The target is the sulfur reduction protein DsrE from Thermodesulfobacteriota.

Target sequence: MEKQKLLFILSKGFEKSGGATRAMQFASIAAQTGNHVEVFLIDDAIHWAQIGMAEGIRSSTGEHLKDLLDDLIVHKSPIHVCKACADKRLISPDDLIEGAKISSGADLVKMMVDPEYKVFTF

Starting nanobody, numbered sequentially along the chain: QVQLQESGGGLVQAGSSLRLACAATGSISYIYNMGWYRQAPGKQRGMVAIIPRGGRTFYADSVKGRFTISRDNAKNTVYLQMNSLKPEDTATYYCHAMVSPSRGLKSDVKSYWGQGTQVTVSS

The predicted pose of the binder on its target:
Amino acid sequence: MEKQKLLFILSKGFEKSGGATRAMQFASIAAQTGNHVEVFLIDDAIHWAQIGMAEGIRSSTGEHLKDLLDDLIVHKSPIHVCKACADKRLISPDDLIEGAKISSGADLVKMMVDPEYKVFTF
Amino acid sequence: QVQLQESGGGLVQAGSSLRLACAATGSISYIYNMGWYRQAPGKQRGMVAIIPRGGRTFYADSVKGRFTISRDNAKNTVYLQMNSLKPEDTATYYCHAMVSPSRGLKSDVKSYWGQGTQVTVSS
């Protein structure tokens, strides 16, 4: 099967943790099956990449958000945290899990306009 | 290493209040966040509240407005004030902390859990 480039944009925080966990599960599955996966966190979703925040988040079907993030990191799937969103919330790179990085809106739009990327919003 | 000790649990009637405390002791240098989780028999452990070192606190929807998390960084202690308790709040409550030798030294960040304190709310 031809390798795809997939961009997952997540915007929901703890109020929709089940949906965020599901989206991350799909990203993890895509990475496991050999696709290039980028995860871009905006708004309240940036807290998923903050150290300690995903530790106790499980979906209703048992998927553990921390484990899914770790899987993406093992597969070298970039996890982007929106700079403006982090600045507003006083979150520095030192507060983020290893494997996550601060990225700009320009970095996001560059992927969104690239025709090789399939873009999904959650 | 680091030890987390919960206290303040007990048996109370619905509508009552309880205050949980969790002290972190041992080789403590830097704590990123602390939090409270709970697990009822037959259910998965779920987030109750998380308090980062700075900034916004976070709560499960089921406890918003009733529970308040706070921390005393000088004592490495996190608290959970639980008001208007309901039978569905019955669970073992676990303290959690993310600890490292220094801020920014992420390869050595470790997750620590307490042994739990029982909260039972009778109707």

All structures and binding effects described here are predicted by computation, and none has been measured.

## Trial 1: positions 96 and 111

The binder takes two swaps in CDR3, H to Y at position 96 and S to Y at position 111. H96 rests against the target's E55, which S111 only grazes. Against the target, the pair makes for a far worse predicted binder than the starting design, which remains the incumbent. The variant has no reliable pose from which to read contacts, though two bulky rings may be more than the space beside E55 can hold.

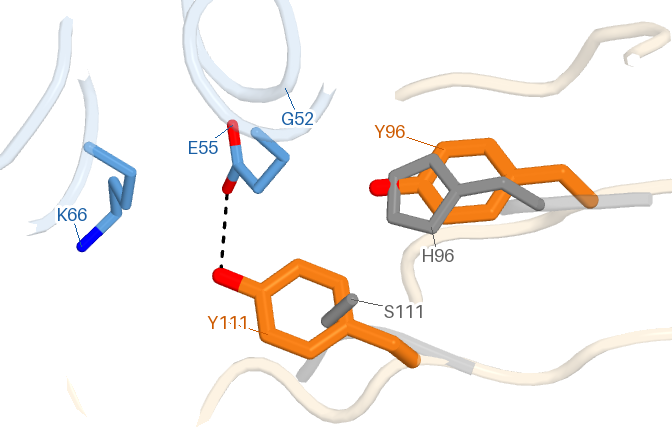
The swaps to Y at 96 and 111 near target G52, E55 and K66, with old side chains gray, new ones orange and target residues blue. The close-ups each come from a single predicted structure, whose polar contacts are dashed; the description keeps to bonds found in a majority of the models.

## Trial 2: positions 96 and 107

H to Y at position 96, beside target E55, now comes with S to Y at position 107, a CDR3 serine that brushes target E98. The variant's predicted affinity falls far below the incumbent's, and its placement is again uncertain. Y96 is common to both trials and is therefore the likelier cause, although it is never tested alone.

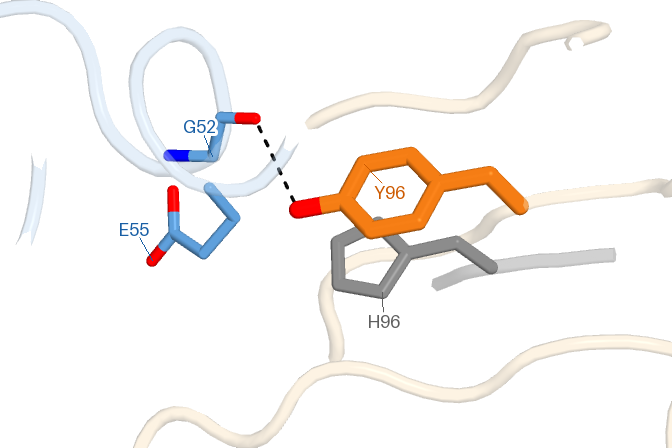
H to Y at position 96, with target G52 and E55.

## Trial 3: positions 32 and 50

The swaps are Y to D at position 32 in CDR1 and I to R at position 50 in CDR2. Y32 lies against target I51, and I50 against target F14 and M53. The combination is predicted to impair binding.

D32 still meets I51, while R50 keeps M53, leaves F14 and hydrogen bonds to the backbone of target G52. The pose shifts, and the binder's K106 loses its contact with target D94 and its backbone hydrogen bonds to P93 and L96. Placing charges against nonpolar side chains may cost more than the new bond returns.

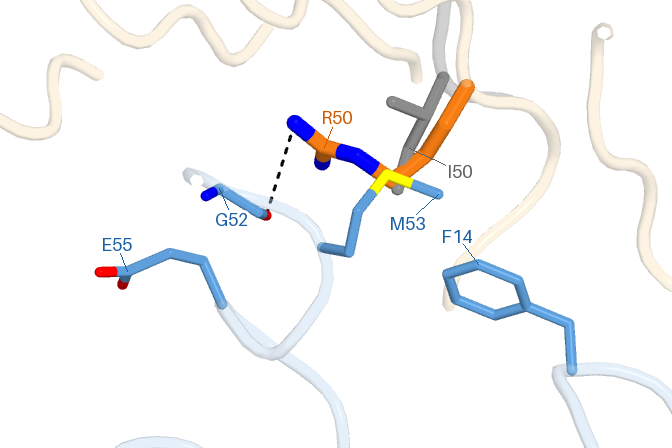
I to R at position 50, with target F14, G52, M53 and E55.

## Trial 4: positions 58 and 111

This trial combines F to W at position 58 with S to P at position 111. F58, in CDR2, sits against target F14, H47 and M53, whereas S111 hardly reaches E55. As a result of the swaps, predicted affinity decreases.

W58 keeps the old partners and adds target D44, and P111 presses more closely on E55. These added contacts do not explain the loss, though proline may constrain the CDR3 backbone unfavorably.

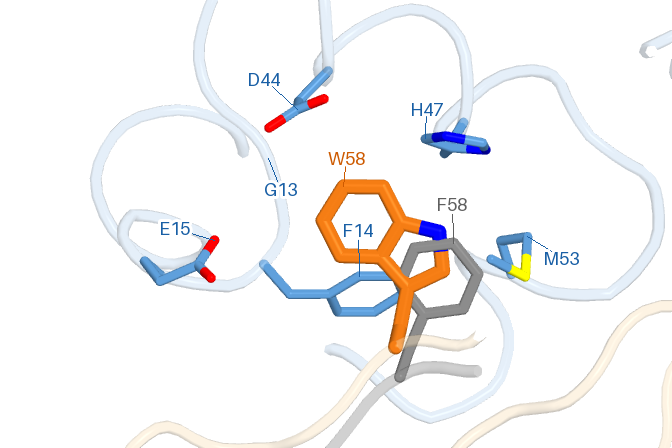
F to W at position 58, with target F14, D44, H47 and M53.

## Trial 5: positions 32 and 111

Y to F at position 32 removes the hydroxyl from the ring touching target I51, and S to L at position 111 enlarges a side chain at the edge of target E55. Bearing these swaps, the binder is expected to bind much less strongly.

Both new residues make much the same contacts as the old. Elsewhere, the binder's I50 loses target F14, H96 loses E55 and M98 loses I51. Either swap could be unsettling the wider interface.

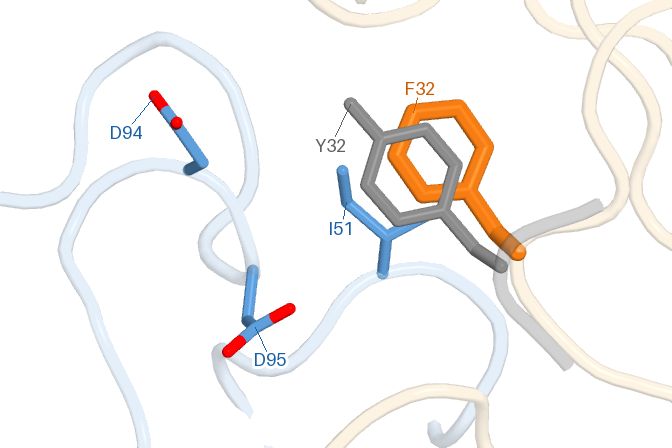
Y to F at position 32, with target I51, D94 and D95.

## Trial 6: positions 58 and 111

F to I at position 58 replaces the ring lying against target F14, H47 and M53, and S to T at position 111 adds a methyl group near E55. Following these swaps, the modelled complex shows severely impaired binding, with no dependable pose. Isoleucine may be a poor substitute for a flat ring on this partly aromatic patch, but every variant altered at 111 has also fared badly.

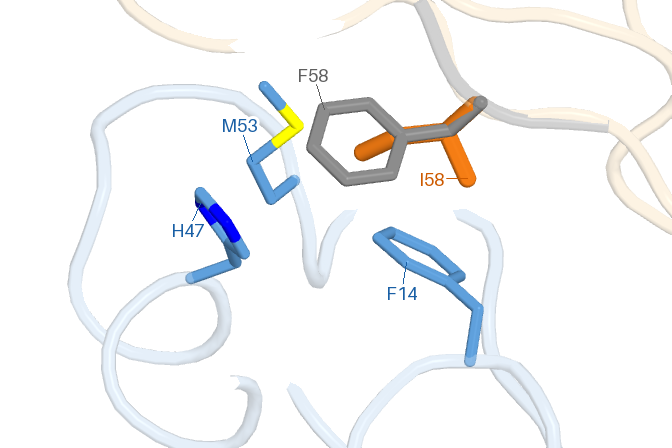
F to I at position 58, overlaid on the earlier design's pose, with target F14, H47 and M53.

## Trial 7: positions 56 and 58

Both swaps fall in CDR2: R to I at position 56 and F to Y at position 58. R56 forms a salt bridge with target D44 but lies near the like charge of target R89, and F58 covers F14, H47 and M53. Against the target, the pair makes for a worse predicted binder.

I56 gives up the salt bridge and leans on R89. Y58 keeps H47 and M53 but loses F14. The hydroxyl may displace the ring, although the change at 56 could also contribute.

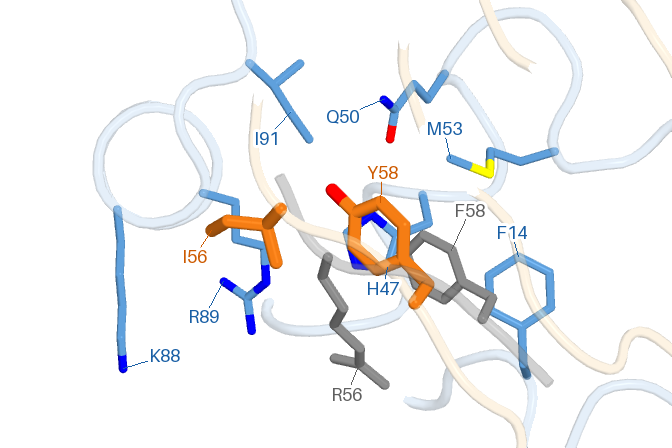
R to I at 56 and F to Y at 58, with target F14, H47, M53 and R89.

## Trial 8: positions 32 and 106

Y to H at position 32, next to target I51, accompanies K to F at position 106. This CDR3 lysine lies along target I51, D94, L96 and E98 and hydrogen bonds to the backbone of P93 and L96. The variant's computed affinity is far below the incumbent's, and no convincing pose emerges. A phenylalanine side chain cannot donate hydrogen bonds, which is a plausible reason, though H32 may share the blame.

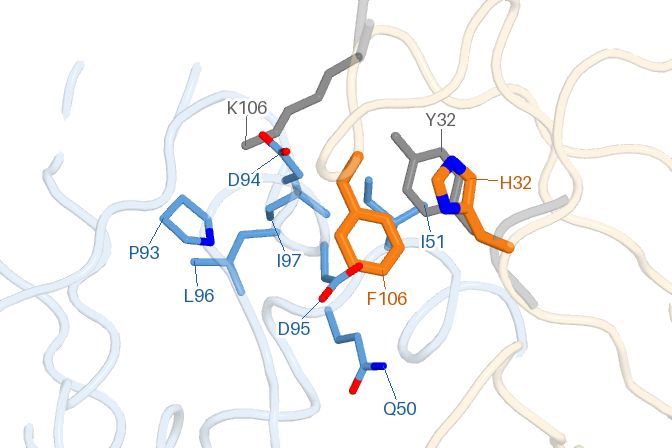
K to F at 106 and Y to H at 32, overlaid on the earlier design's pose, with target I51, P93, D94 and L96.

## Trial 9: positions 32 and 33

CDR1 receives Y to M at position 32 and N to D at position 33. Y32 contacts target I51, while N33 hydrogen bonds to the I51 backbone and sits against G52. The pair is predicted to impair binding greatly, and the binder's position cannot be assigned with confidence. Aspartate lacks asparagine's amide donor and would bring a negative charge close to backbone carbonyls, an effect that cannot be separated here from the loss of the ring at 32.

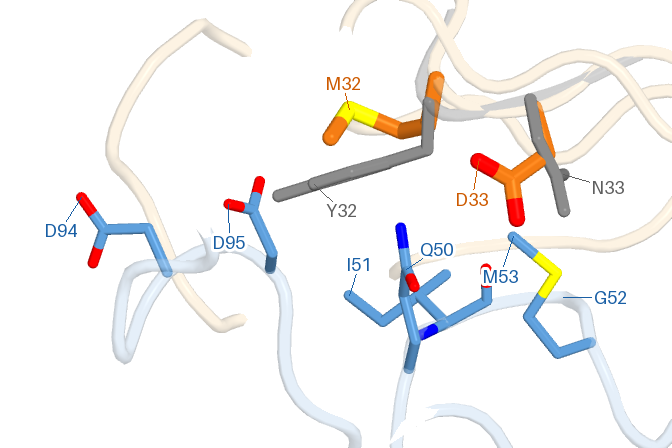
Y to M at 32 and N to D at 33, overlaid on the earlier design's pose, with target I51, G52 and M53.

## Trial 10: positions 54 and 103

The swaps are G to A at position 54 and R to D at position 103. G54, in CDR2, has no lasting contact with the target, whereas R103, in CDR3, hydrogen bonds to target S92 and forms a salt bridge with D95. As a result of the swaps, predicted affinity increases, and the variant becomes the incumbent.

The backbone of A54 hydrogen bonds to target Q50, and D103 makes no stable contact. The binder's R56 is no longer close to the like charge of R89, while K106 loses its contact with D94. Alanine may steady CDR2 in a useful conformation, but neither swap can be credited alone.

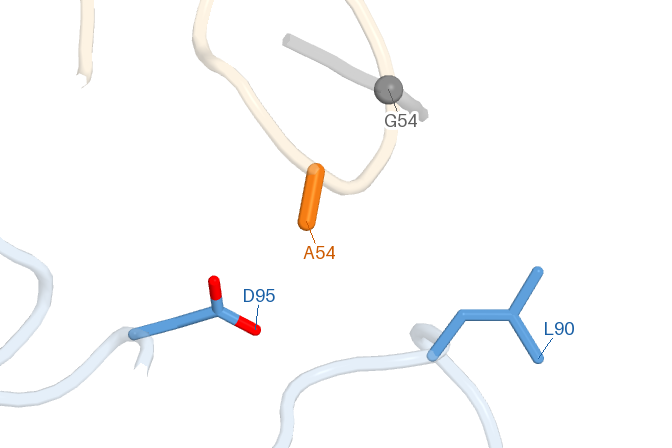
G to A at position 54, with target L90 and D95.

## Trial 11: positions 55 and 56

On the new incumbent, G to A at position 55 is paired with R to P at position 56. G55 skims target R89, L90 and I91, and R56 has its salt bridge to D44. Bearing these swaps, the binder is predicted to bind less strongly.

A55 lightly touches target Q50 and R89, and P56 only R89. The salt bridge goes, as do the hydrogen bonds from the binder's A54 to target Q50 and from N33 to the G52 backbone. Two adjacent restrictions on the backbone probably distort the CDR2 turn.

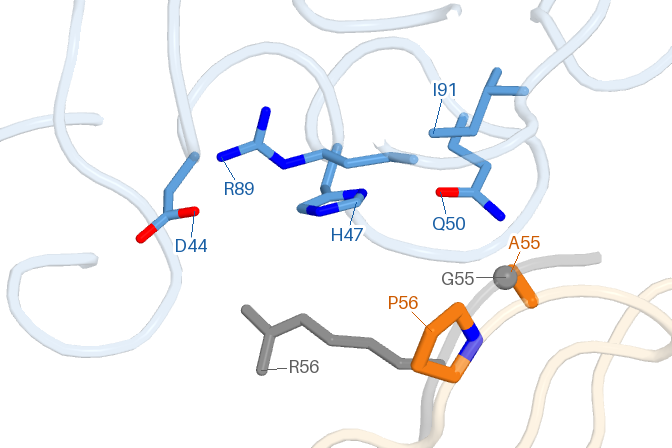
G to A at 55 and R to P at 56, with target D44, Q50 and R89.

## Trial 12: positions 50 and 107

I to Q at position 50 is combined with S to R at position 107. I50 lies against target F14 and M53, and S107 just reaches E98. Following these swaps, the modelled complex shows improved binding, and this design takes over as the incumbent.

The binder's Q50 stays against M53 and hydrogen bonds to its backbone, while R107 forms a salt bridge with E98. The framework also engages: Y37 meets target E55, Q44 meets R58, and the backbone of R45 hydrogen bonds to R58. These additions apparently outweigh the loss of the R56 salt bridge and of hydrogen bonds from N33 to target G52 and from Q44 to target S59.

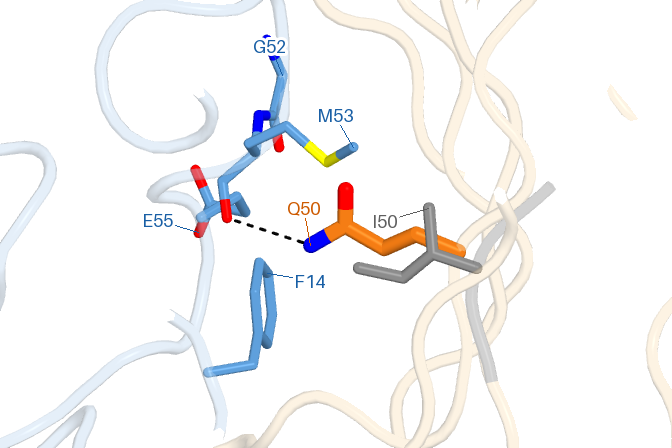
I to Q at position 50, with target F14, G52, M53 and E55.

## Trial 13: positions 56 and 107

The swaps are R to G at position 56 and R to N at position 107. R56 now only brushes target D44 and M53, while R107 is salt-bridged to E98. Against the target, the pair makes for a better predicted binder, which becomes the incumbent.

G56 has no persistent contact and N107 scarcely touches E98, but the binder's K106 gains contact with target I51 and L96. Removing the arginines may let the loops settle. The E98 salt bridge appears dispensable, which points toward the glutamine at 50 as the useful swap in trial 12.

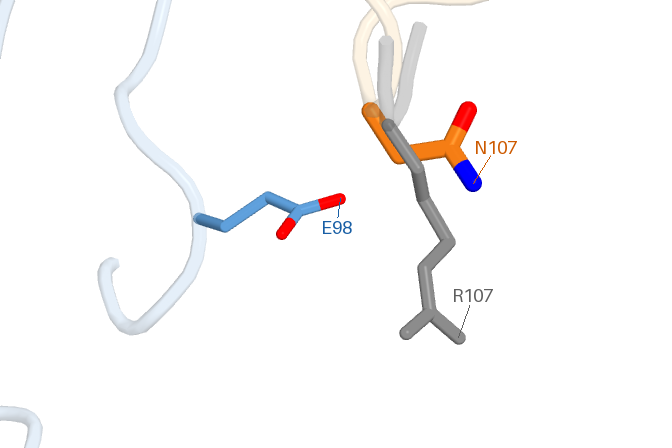
R to N at position 107, with target E98.

## Trial 14: positions 50 and 54

Q to N at position 50 shortens the side chain bonded to the backbone of target M53. A to Q at position 54 lengthens a residue whose backbone bonds to target Q50. The variant's predicted affinity drops far below the incumbent's.

Q54 retains its bond and reaches target L90, but N50 only grazes G52 and M53. Although the binder's N33 gains contact with G52 and M98 with E55, the framework contacts acquired in trial 12 disappear. Asparagine is probably too short to hold the M53 backbone in the same arrangement.

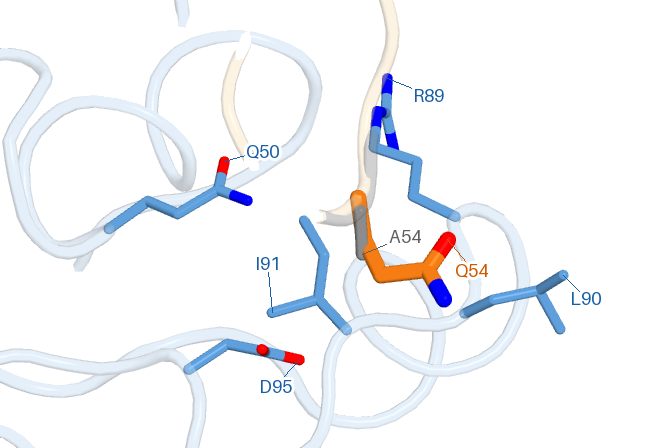
A to Q at position 54, with target Q50, R89 and L90.

## Trial 15: positions 50 and 103

Q to I at position 50 and D to R at position 103 both restore starting residues. The binder's Q50 bonds to target M53, while D103 has no regular partner. Together the swaps are predicted to impair binding sharply.

I50 returns to F14 and M53 without the hydrogen bond, and R103 does not recover its former partners. The binder's N33 and M98 gain contacts, but Y37 loses target E55, and the backbone bonds from R45 to target R58 and from M47 to target G56 break. The framework's hold seems to depend on glutamine at 50.

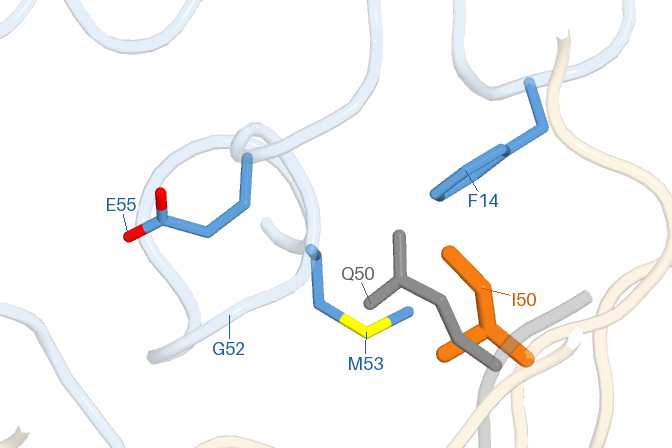
Q to I at position 50, with target F14, G52, M53 and E55.

## Trial 16: positions 50 and 104

Q to I at position 50 again removes the side chain bonded to target M53, this time alongside G to R at position 104, a CDR3 residue with no sustained contact. As a result, predicted affinity decreases, and the incumbent stands.

I50 touches M53, R104 finds no partner, and the same framework contacts are lost as in trial 15. That recurrence with a different companion swap strengthens the case for glutamine.

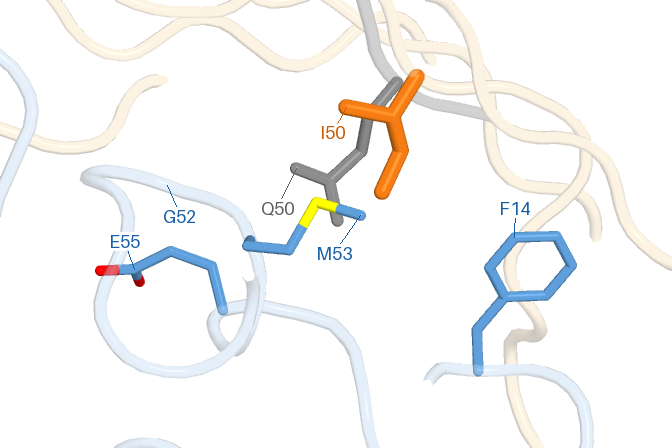
Q to I at position 50, with target F14, G52, M53 and E55.

## The resulting design

The best design is that of trial 13, which carries Q50, A54, G56, D103 and N107. It is predicted to bind far better than the starting nanobody, with a confidently modelled interface.

Final sequence: QVQLQESGGGLVQAGSSLRLACAATGSISYIYNMGWYRQAPGKQRGMVAQIPRAGGTFYADSVKGRFTISRDNAKNTVYLQMNSLKPEDTATYYCHAMVSPSDGLKNDVKSYWGQGTQVTVSS

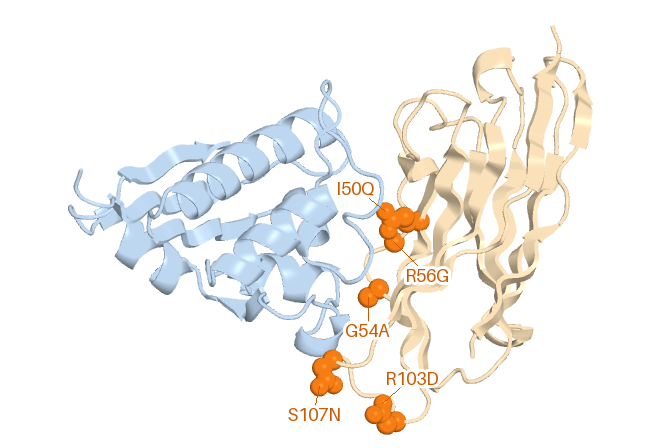
The final complex, with the target pale blue, the binder pale orange and side chains that differ from the start as orange spheres.

## What the target asks of a binder

The predictions favor a binder that follows the target's loop from Q50 to R58, pairing with its backbone and covering its nonpolar side chains. The best-supported choice is glutamine at binder position 50, long enough to bond to the M53 backbone and accompanied by framework contacts from Y37, Q44, R45 and M47. Isoleucine, asparagine and arginine there all appear in poorer variants.

Around it, the models favor keeping Y32 against target I51, the amide of N33 at the I51 backbone, F58 over F14, H47 and M53, and H96 beside E55. In the final model, the binder's M98 covers I51 and G52, K106 bonds to the backbone of P93 and L96, and R53 engages S92 and D95. Small residues at binder positions 54 to 56 appear suitable, and salt bridges from 56, 103 and 107 appear unnecessary.

The predictions discourage tyrosine at 96, an aromatic ring at 106, aspartate at 33, proline at 56 and replacement of S111. Because every swap was made in a pair, each of these cautions is an inference about the individual residue.